# Design review: a nanobody against a bacterial cold-shock domain

The target was a bacterial protein containing a cold-shock domain, a small fold known for binding single-stranded nucleic acids.

Target sequence: MAEREVGTVKWFNNDKGYGFIERDAGGDIFVHYSAIQGSGYRSLEDGQRVEFAVAEGPRGLQAQEVNRIAD

Starting nanobody (VHH, 120 residues): QVQLQESGGGLVQPGGSLRLSCAASGFTFSSHDMYWVRQAPEKGLEWVSTILSDDGATYYKDSVKGRFTVSRDNAKNTLYLQMNSLKPEDAAQYYCATHEFEGDSIDFYRGQGTQVTVSS

Modelled complex:
């Protein structure tokens, strides 16, 4: 069971639907728009604080179940 | 099938320069955004740089901004990373990477990597 992490969106390209999150724990992780939770609003902004799970696999790490958080 | 082959790594002194190359095949290179990622021993995978296929916009991790330059040559199906002012912290296995959508999921592809060693 993956633990939830917090991080800050480094950049997110709304036209491409992906970006990278700087993890508070260190390192960077990919985020695709399909991993953003919530109905109808699947974009992120640079500098946005987020909470997410880390998925590990043979293809690398991705953020999943990404939620915006108020800061 | 996506194939990526990195080259150009080596041993360099702090402050030195290297240019990495990535030969791509098995997909339409000119339509794919490309990135460089790296991994040092006992550390997680780090994103380093991205170059977009549409407008060629480039993005960099803050710690490499101003020192690294990503570029692409679509005629040669080759991605490049010019690394200047190298620091011991930059030593890592460097991978070129891309992604593809498969329905609602995303697949990442990367090569076997090329080793960059910075010795003091």
């Amino acid at each position: 069971m993956a633990e939830r992490e917090v991080g800050t969106v480094k950049w997110f390209n709304n036209d491409k639907g992906y970006g990278f999150i700087e993890r508070d724990a260190g390192g960077d992780i990919f985020v695709h728009y399909s991993a953003i939770q919530g109905s109808g609003y699947r974009s992120l902004e640079d500098g946005q604080r987020v909470e997410f799970a880390v998925a590990e696999g043979p293809r690398g790490l991705q953020a999943q179940e990404v939620n915006r958080i108020a800061d | 099938q996506v194939q990526l082959q990195e080259s150009g790594g080596g041993l360099v002194q702090p402050g030195g320069s290297l240019r990495l190359s990535c030969a791509a095949s098995g997909f339409t290179f000119s339509s794919h955004d490309m990135y460089w990622v790296r991994q040092a021993p006992e550390k997680g995978l780090e994103w380093v740089s991205t170059i977009l296929s549409d407008d060629g916009a480039t993005y960099y991790k803050d710690s490499v901004k101003g020192r690294f330059t990503v570029s692409r040559d679509n005629a040669k199906n080759t991605l490049y990373l010019q690394m200047n002012s190298l620091k011991p912290e930059d030593a890592a296995q460097y991978y070129c990477a891309t992604h593809e959508f498969e329905g609602d999921s995303i697949d990442f592809y990367r090569g076997q990597g090329t080793q960059v060693t910075v010795s003091s």

The site lay mostly on the target's strands, which carried the aromatic residues Trp11, Tyr18, Phe20, Phe30 and His32 along with Asp28 and Gln62. Its loops supplied the positive charges of Lys16 and Arg59. Numbering is sequential along each chain and follows no antibody scheme.

All structures and binding outcomes described here were predicted by computation, and none was measured. Each mutant was made from the working design, meaning the best design up to that point, and was compared with it.

## 1. His99Phe and Asp104Gln

His99Phe and Asp104Gln, both in the binder's CDR3, were predicted to weaken binding. They made one ring more hydrophobic and removed a negative charge. Neither the starting design nor the mutant could be placed reliably on the target, so no contacts explained the result.

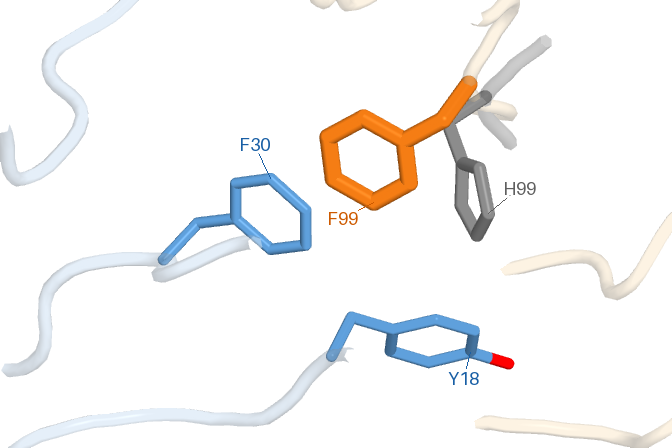
His99Phe with target Tyr18 and Phe30, showing the old side chain in gray, the new one in orange and the target's residues in blue. In every panel, a dashed line is a polar contact in that particular model; only those that persist from model to model count as bonds in the text.

## 2. Asp33Asn and Asp107Gln

The mutant with Asp33Asn in CDR1 and Asp107Gln in CDR3 was predicted to bind more weakly. Both replacements turned acids into neutral amides that could still form hydrogen bonds. The binder's position remained uncertain, leaving the cause open.

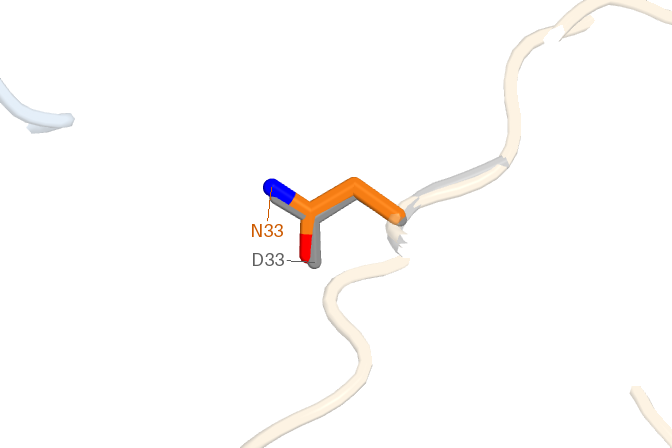
Asp33Asn, with the old binder laid onto the new pose and no target residue near enough to draw.

## 3. Asp33Tyr and Phe101Glu

Asp33Tyr with Phe101Glu was expected to hurt. CDR1 traded an acid for an aromatic ring while CDR3 made the opposite exchange. No dependable binding arrangement emerged, and the effects of the two replacements could not be separated.

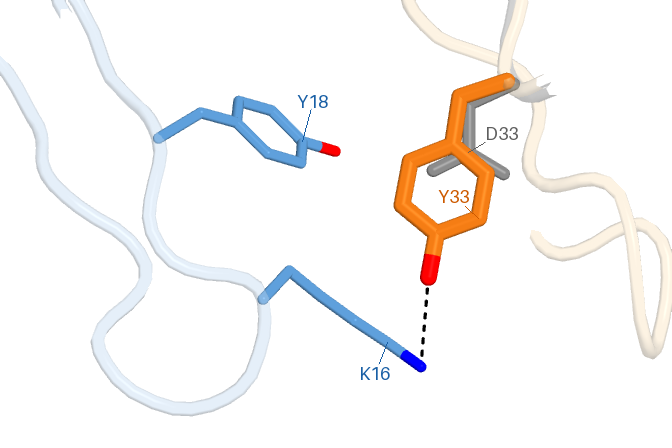
Asp33Tyr with target Lys16 and Tyr18, the old binder laid onto the new pose.

## 4. Ser53Phe and Phe108Lys

Ser53Phe and Phe108Lys together were predicted to weaken binding. A bulky ring replaced a small hydroxyl side chain in CDR2, and a flexible positive side chain replaced a ring in CDR3. The complex was again too uncertain to offer an explanation.

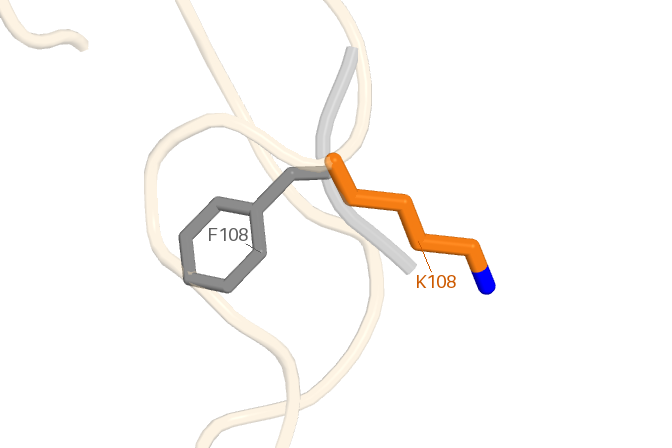
Phe108Lys, with the old binder superimposed on the new pose and no target residue close enough to show.

## 5. Asp33Tyr and Ser53Ile

With Asp33Tyr and Ser53Ile, the nanobody was predicted to bind more weakly. The added hydrophobic bulk in CDR1 and CDR2 did not settle it on the target, and the starting sequence remained the working design.

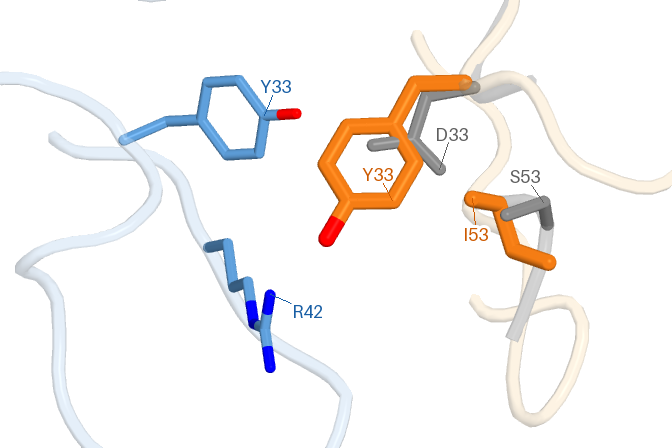
Binder replacements Asp33Tyr and Ser53Ile with the target's own Tyr33 and Arg42, the old binder laid onto the new pose.

## 6. Phe101Glu and Asp107Arg

Phe101Glu and Asp107Arg, both in CDR3, were predicted to strengthen binding greatly. A well-defined complex appeared for the first time. Binder Glu101 lay against target His32 and hydrogen-bonded to it, as a carboxylate can and a phenylalanine side chain cannot. Binder Arg107 sat close to target Arg59, a normally unfavorable meeting of like charges.

Glu101 had the more attractive contacts, but it had also been present in mutant 3, so the gain could be credited only to the pair. Both replacements entered the working design.

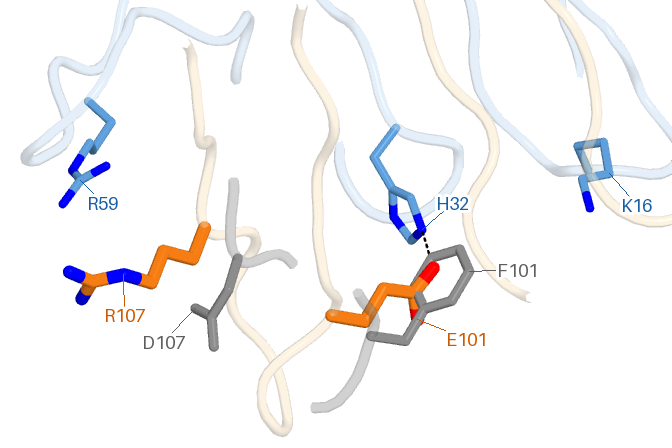
Phe101Glu and Asp107Arg with target Lys16, His32 and Arg59.

## 7. His99Val and Arg107Glu

His99Val with Arg107Glu was expected to hurt badly. Binder His99 had rested against target Tyr18 and Phe30, and a short, branched valine probably fitted those rings less well. Glutamate at 107 might have been thought to attract target Arg59, yet the mutant lost its defined position altogether.

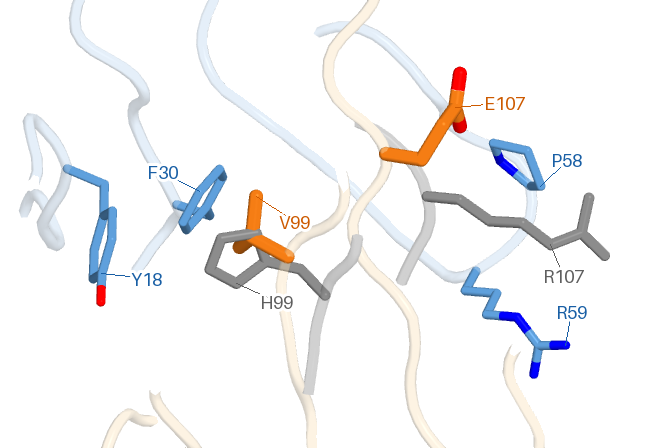
His99Val and Arg107Glu with target Tyr18, Phe30, Pro58 and Arg59.

## 8. His99Ile and Ile106Ser

The His99Ile and Ile106Ser mutant was predicted to bind far more weakly. In the working design, His99 had met target Tyr18 and Phe30, and Ile106 had covered target Phe30 and His32. The mutant could not be docked with confidence, plausibly because losing both a flat ring and a hydrophobic branch left CDR3 poorly matched to this aromatic surface.

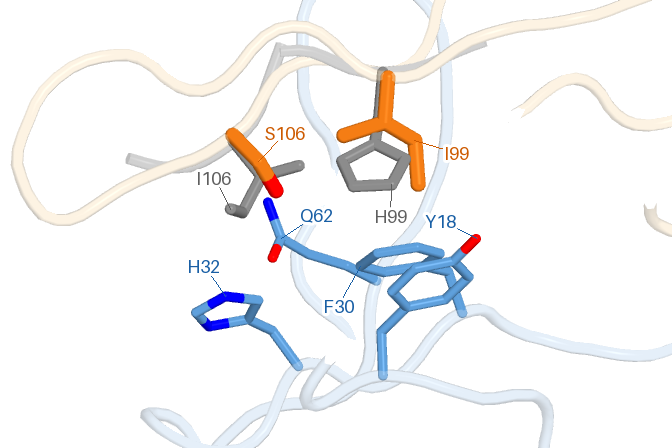
Ile106Ser and His99Ile with target Tyr18, Phe30, His32 and Gln62, the mutant laid onto the earlier design's pose.

## 9. Thr50Asp and Ile106Thr

Thr50Asp in CDR2 and Ile106Thr in CDR3 were predicted to weaken binding sharply. Binder Thr50 had touched target Trp11, while Ile106 had lain on target Phe30 and His32. Both replacements increased polarity at positions facing rings, which may have made them costlier to bury. No reliable complex remained to show which mattered more.

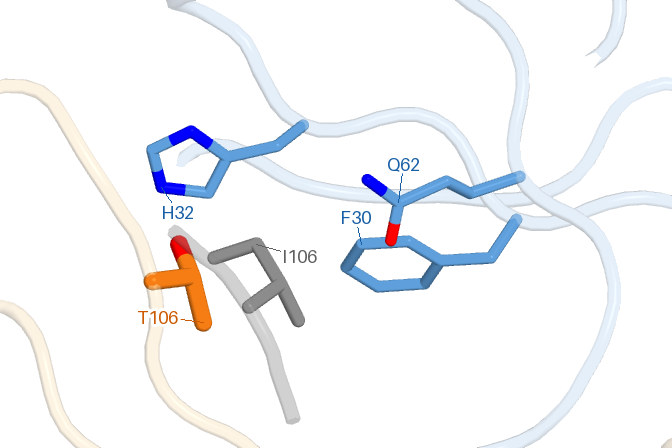
Ile106Thr with target Phe30, His32 and Gln62.

## 10. Glu101Pro and Ser105Asn

Combining Glu101Pro and Ser105Asn in CDR3 was expected to hurt severely. Proline could not reproduce the hydrogen bond from binder Glu101 to target His32, and it would also constrain the loop's backbone. Binder Ser105 had made no lasting contact, so proline was the likelier cause, although the mutant's uncertain placement left this an inference.

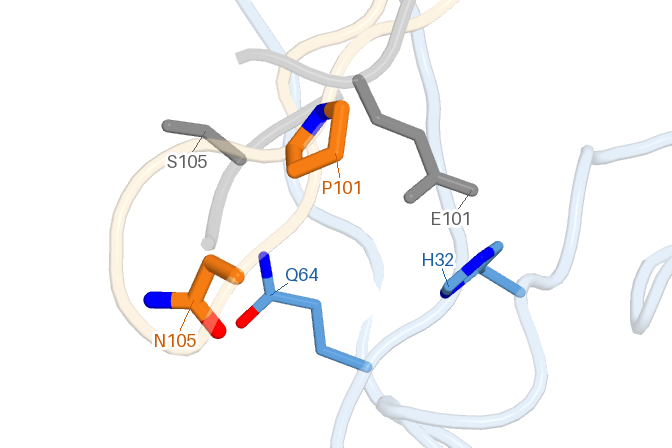
Glu101Pro and Ser105Asn with target His32 and Gln64.

## 11. Tyr35Phe and His99Ala

The mutant carrying Tyr35Phe in CDR1 and His99Ala in CDR3 was predicted to bind more weakly. The binder shifted on the target. Its Tyr35 had contacted target Phe20, and Phe35 now reached Trp11, Tyr18 and Phe30 as well. Its Ala99, however, only grazed target Tyr18, where histidine had engaged Tyr18 and Phe30.

New hydrogen bonds joined the binder's Ser31 backbone, Asp33 and Thr50 to target Lys16, Asn13 and Trp11, respectively. Meanwhile, target Lys16 lost its contact with binder Leu52 and its salt bridge with Asp54, and target His32 lost its hydrogen bond with Glu101. The new contacts apparently did not repay those losses.

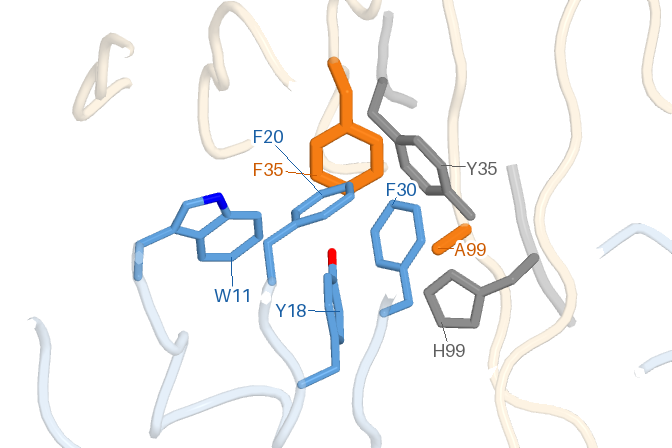
Tyr35Phe and His99Ala with target Trp11, Tyr18, Phe20 and Phe30.

## 12. Ser105Leu and Arg107Ser

Ser105Leu and Arg107Ser were predicted to strengthen binding. Both CDR3 replacements acted on target Arg59. Binder Leu105 leaned against it where serine had made no stable contact, and Ser107 replaced a like charge with close contact and a hydrogen bond. This chemistry suits arginine, which has a hydrocarbon stem and a tip that donates hydrogen bonds.

Elsewhere, binder Tyr35 reached target Tyr18, and the Ile106 backbone hydrogen-bonded to target Gln62. Binder Phe108 moved its packing from target Arg59 and Gln62 to Phe20. Both replacements were carried forward, with their separate shares unknown.

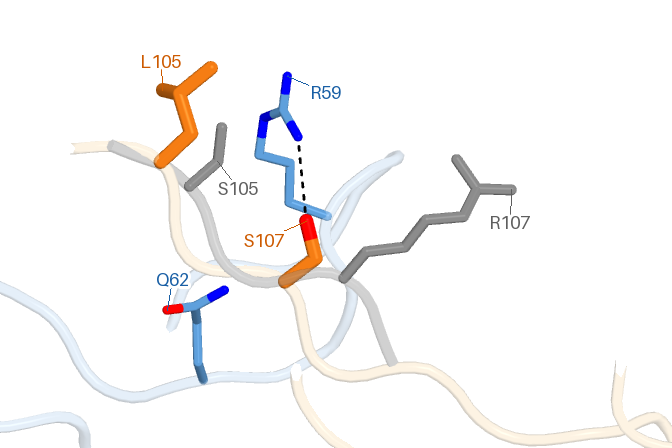
Arg107Ser and Ser105Leu with target Arg59 and Gln62.

## 13. Leu105Glu and Ser107Glu

Leu105Glu with Ser107Glu was expected to hurt. Although their charge complemented target Arg59, neither glutamate formed a salt bridge with it. Binder Glu105 made no persistent contact, and Glu107 merely brushed the arginine that serine had hydrogen-bonded to.

The gains at binder Tyr35 and Ile106 from mutant 12 were undone, and Phe108 returned to its earlier partners, though binder Tyr59 gained contact with target Trp11. Close fit seemed to matter more here than opposite charge.

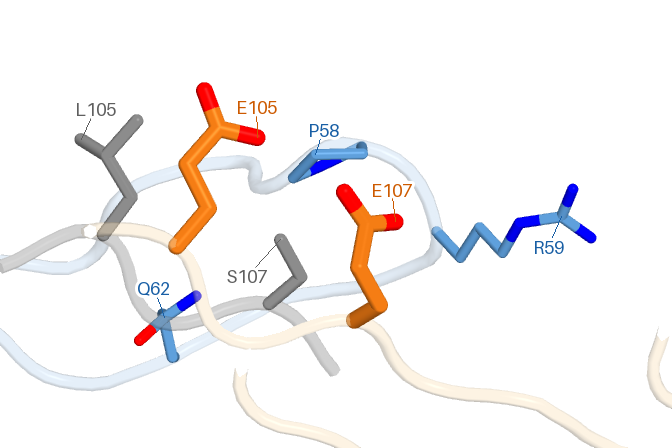
Ser107Glu and Leu105Glu with target Pro58, Arg59 and Gln62.

## 14. Leu52His and Asp104Ser

With Leu52His in CDR2 and Asp104Ser in CDR3, the nanobody was predicted to bind far more tightly. Binder His52 lay against target Lys16, as leucine had, and position 104 made no consistent target contact before or after. The contacts therefore did not explain the gain. A polar ring may have suited the lysine's surroundings, or serine may have favored the bound shape of CDR3. Both replacements joined the working design.

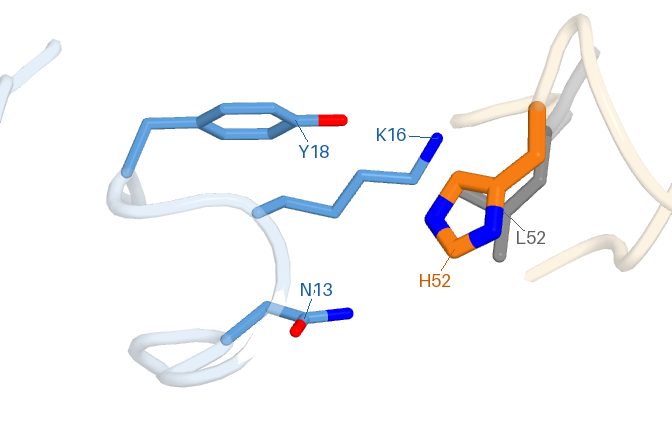
Leu52His with target Asn13, Lys16 and Tyr18.

## 15. His52Trp and His99Ile

His52Trp and His99Ile were predicted to weaken binding greatly. The binder no longer had a dependable position. Tryptophan may have been too large for the place His52 occupied beside target Lys16, while isoleucine removed the ring facing target Tyr18 and Phe30. Every mutant that replaced binder His99 had fared worse, though each carried a second replacement.

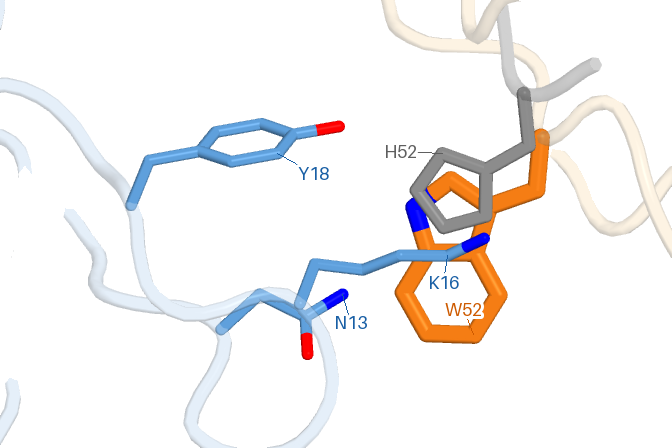
His52Trp with target Asn13, Lys16 and Tyr18.

## 16. Tyr35Asn and Asp54Ser

The mutant with Tyr35Asn in CDR1 and Asp54Ser in CDR2 was predicted to bind more weakly. The smaller Asn35 still touched target Phe20 but no longer reached Tyr18. Binder Ser54 made a hydrogen bond to target Lys16 in place of aspartate's salt bridge, and binder Asp33 gained packing against that lysine. Reduced aromatic coverage, the lost charge pair or both could have accounted for the decline.

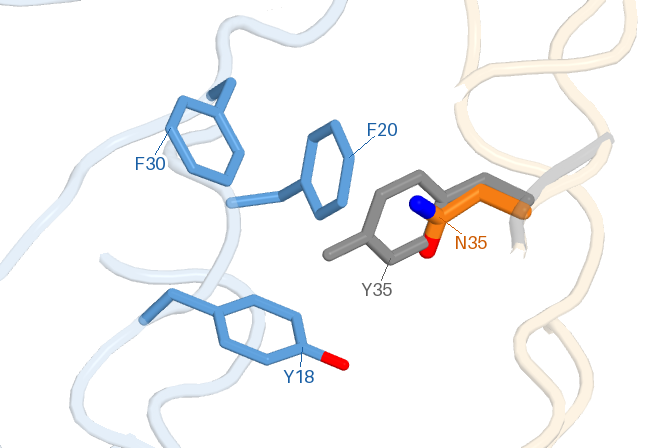
Tyr35Asn with target Tyr18, Phe20 and Phe30.

## 17. Leu105Tyr and Ser107Asp

Leu105Tyr plus Ser107Asp was expected to hurt a great deal. Binder Leu105 and Ser107 had both fitted against target Arg59, and without them the complex became uncertain. Tyrosine may have crowded the loop, and an acid at 107 again brought no evident benefit despite the nearby positive charge.

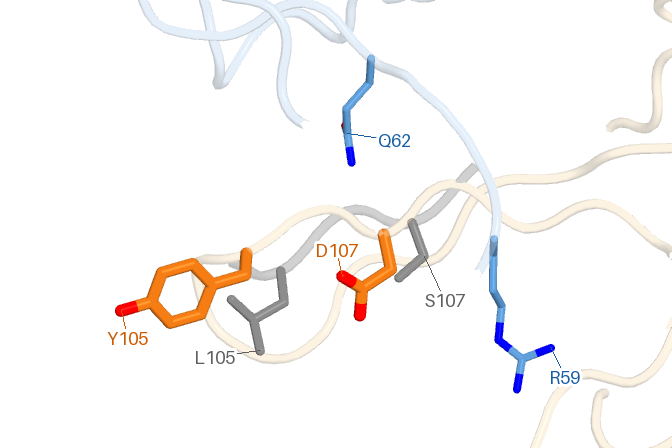
Ser107Asp and Leu105Tyr with target Arg59 and Gln62.

## 18. Asp54Glu and Phe108Gln

Asp54Glu and Phe108Gln were predicted to weaken binding severely. Binder Asp54 had formed a salt bridge with target Lys16, and glutamate kept the charge while lengthening its reach. Binder Phe108 had covered target Phe20 and Phe30, with its backbone hydrogen-bonded to that of Arg59. Losing this ring seemed the greater disruption, but the mutant gave no trustworthy arrangement to confirm it.

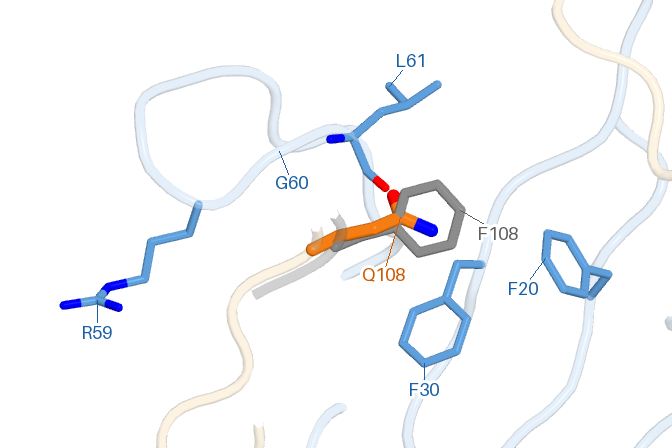
Phe108Gln with target Phe20, Phe30, Arg59, Gly60 and Leu61, the mutant laid onto the earlier design's pose.

## 19. Leu105Asp and Ile106His

The Leu105Asp and Ile106His mutant was predicted to bind much more weakly. Binder Leu105 had rested on target Arg59, while Ile106 had contacted target His32 and bonded through its backbone to Gln62. Making both side chains polar probably spoiled that fit, and the binder could no longer be placed reliably. The working design stayed unchanged.

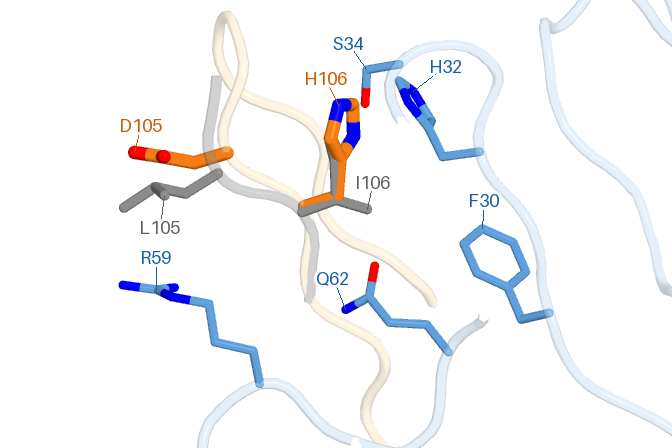
Ile106His and Leu105Asp with target Phe30, His32, Ser34, Arg59 and Gln62, the mutant laid onto the earlier design's pose.

## The final design and what the predictions favored

Mutant 14 was the best design overall, with a confidently modelled interface and far tighter predicted binding than the start. It differed from the starting sequence by Leu52His, Phe101Glu, Asp104Ser, Ser105Leu and Asp107Ser.

Final sequence: QVQLQESGGGLVQPGGSLRLSCAASGFTFSSHDMYWVRQAPEKGLEWVSTIHSDDGATYYKDSVKGRFTVSRDNAKNTLYLQMNSLKPEDAAQYYCATHEEEGSLISFYRGQGTQVTVSS

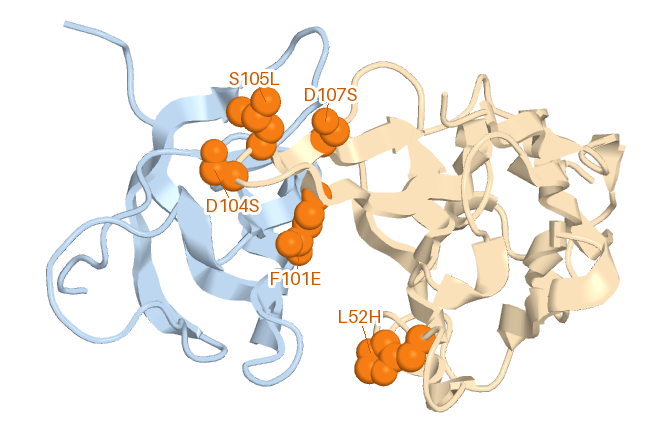
The whole final complex, with the target in pale blue, the binder in pale orange and the side chains that differ from the start as orange spheres.

The predictions favored rings and hydrophobic side chains over the target's aromatic face. Binder Tyr35, His99 and Phe108 together covered target Tyr18, Phe20 and Phe30, while Ile106 and a hydrogen-bonding Glu101 met target His32. The binder's framework contributed through residues that were never varied: Trp47 lay against target Trp11, Phe20 and Asp28, Leu45 touched target Leu61, and both made backbone hydrogen bonds to Asp28.

The target's positive residues favored different partners. Lys16 took salt bridges from binder Asp33 and Asp54, with His52 alongside. Arg59 took a salt bridge from binder Glu102, hydrophobic contact from Leu105 and a hydrogen bond from the small, neutral Ser107. Binder Ser104 made no steady contact, but arrived with His52 in a large predicted gain.

The predictions argued against acids at binder positions 105 and 107, polar replacements at 106 and 108, and any tested replacement of His99, including phenylalanine. Because the replacements came in pairs, these preferences remain inferences. Overall, the models favored a binder that kept the aromatic face covered, paired acids with target Lys16 and fitted closely around target Arg59.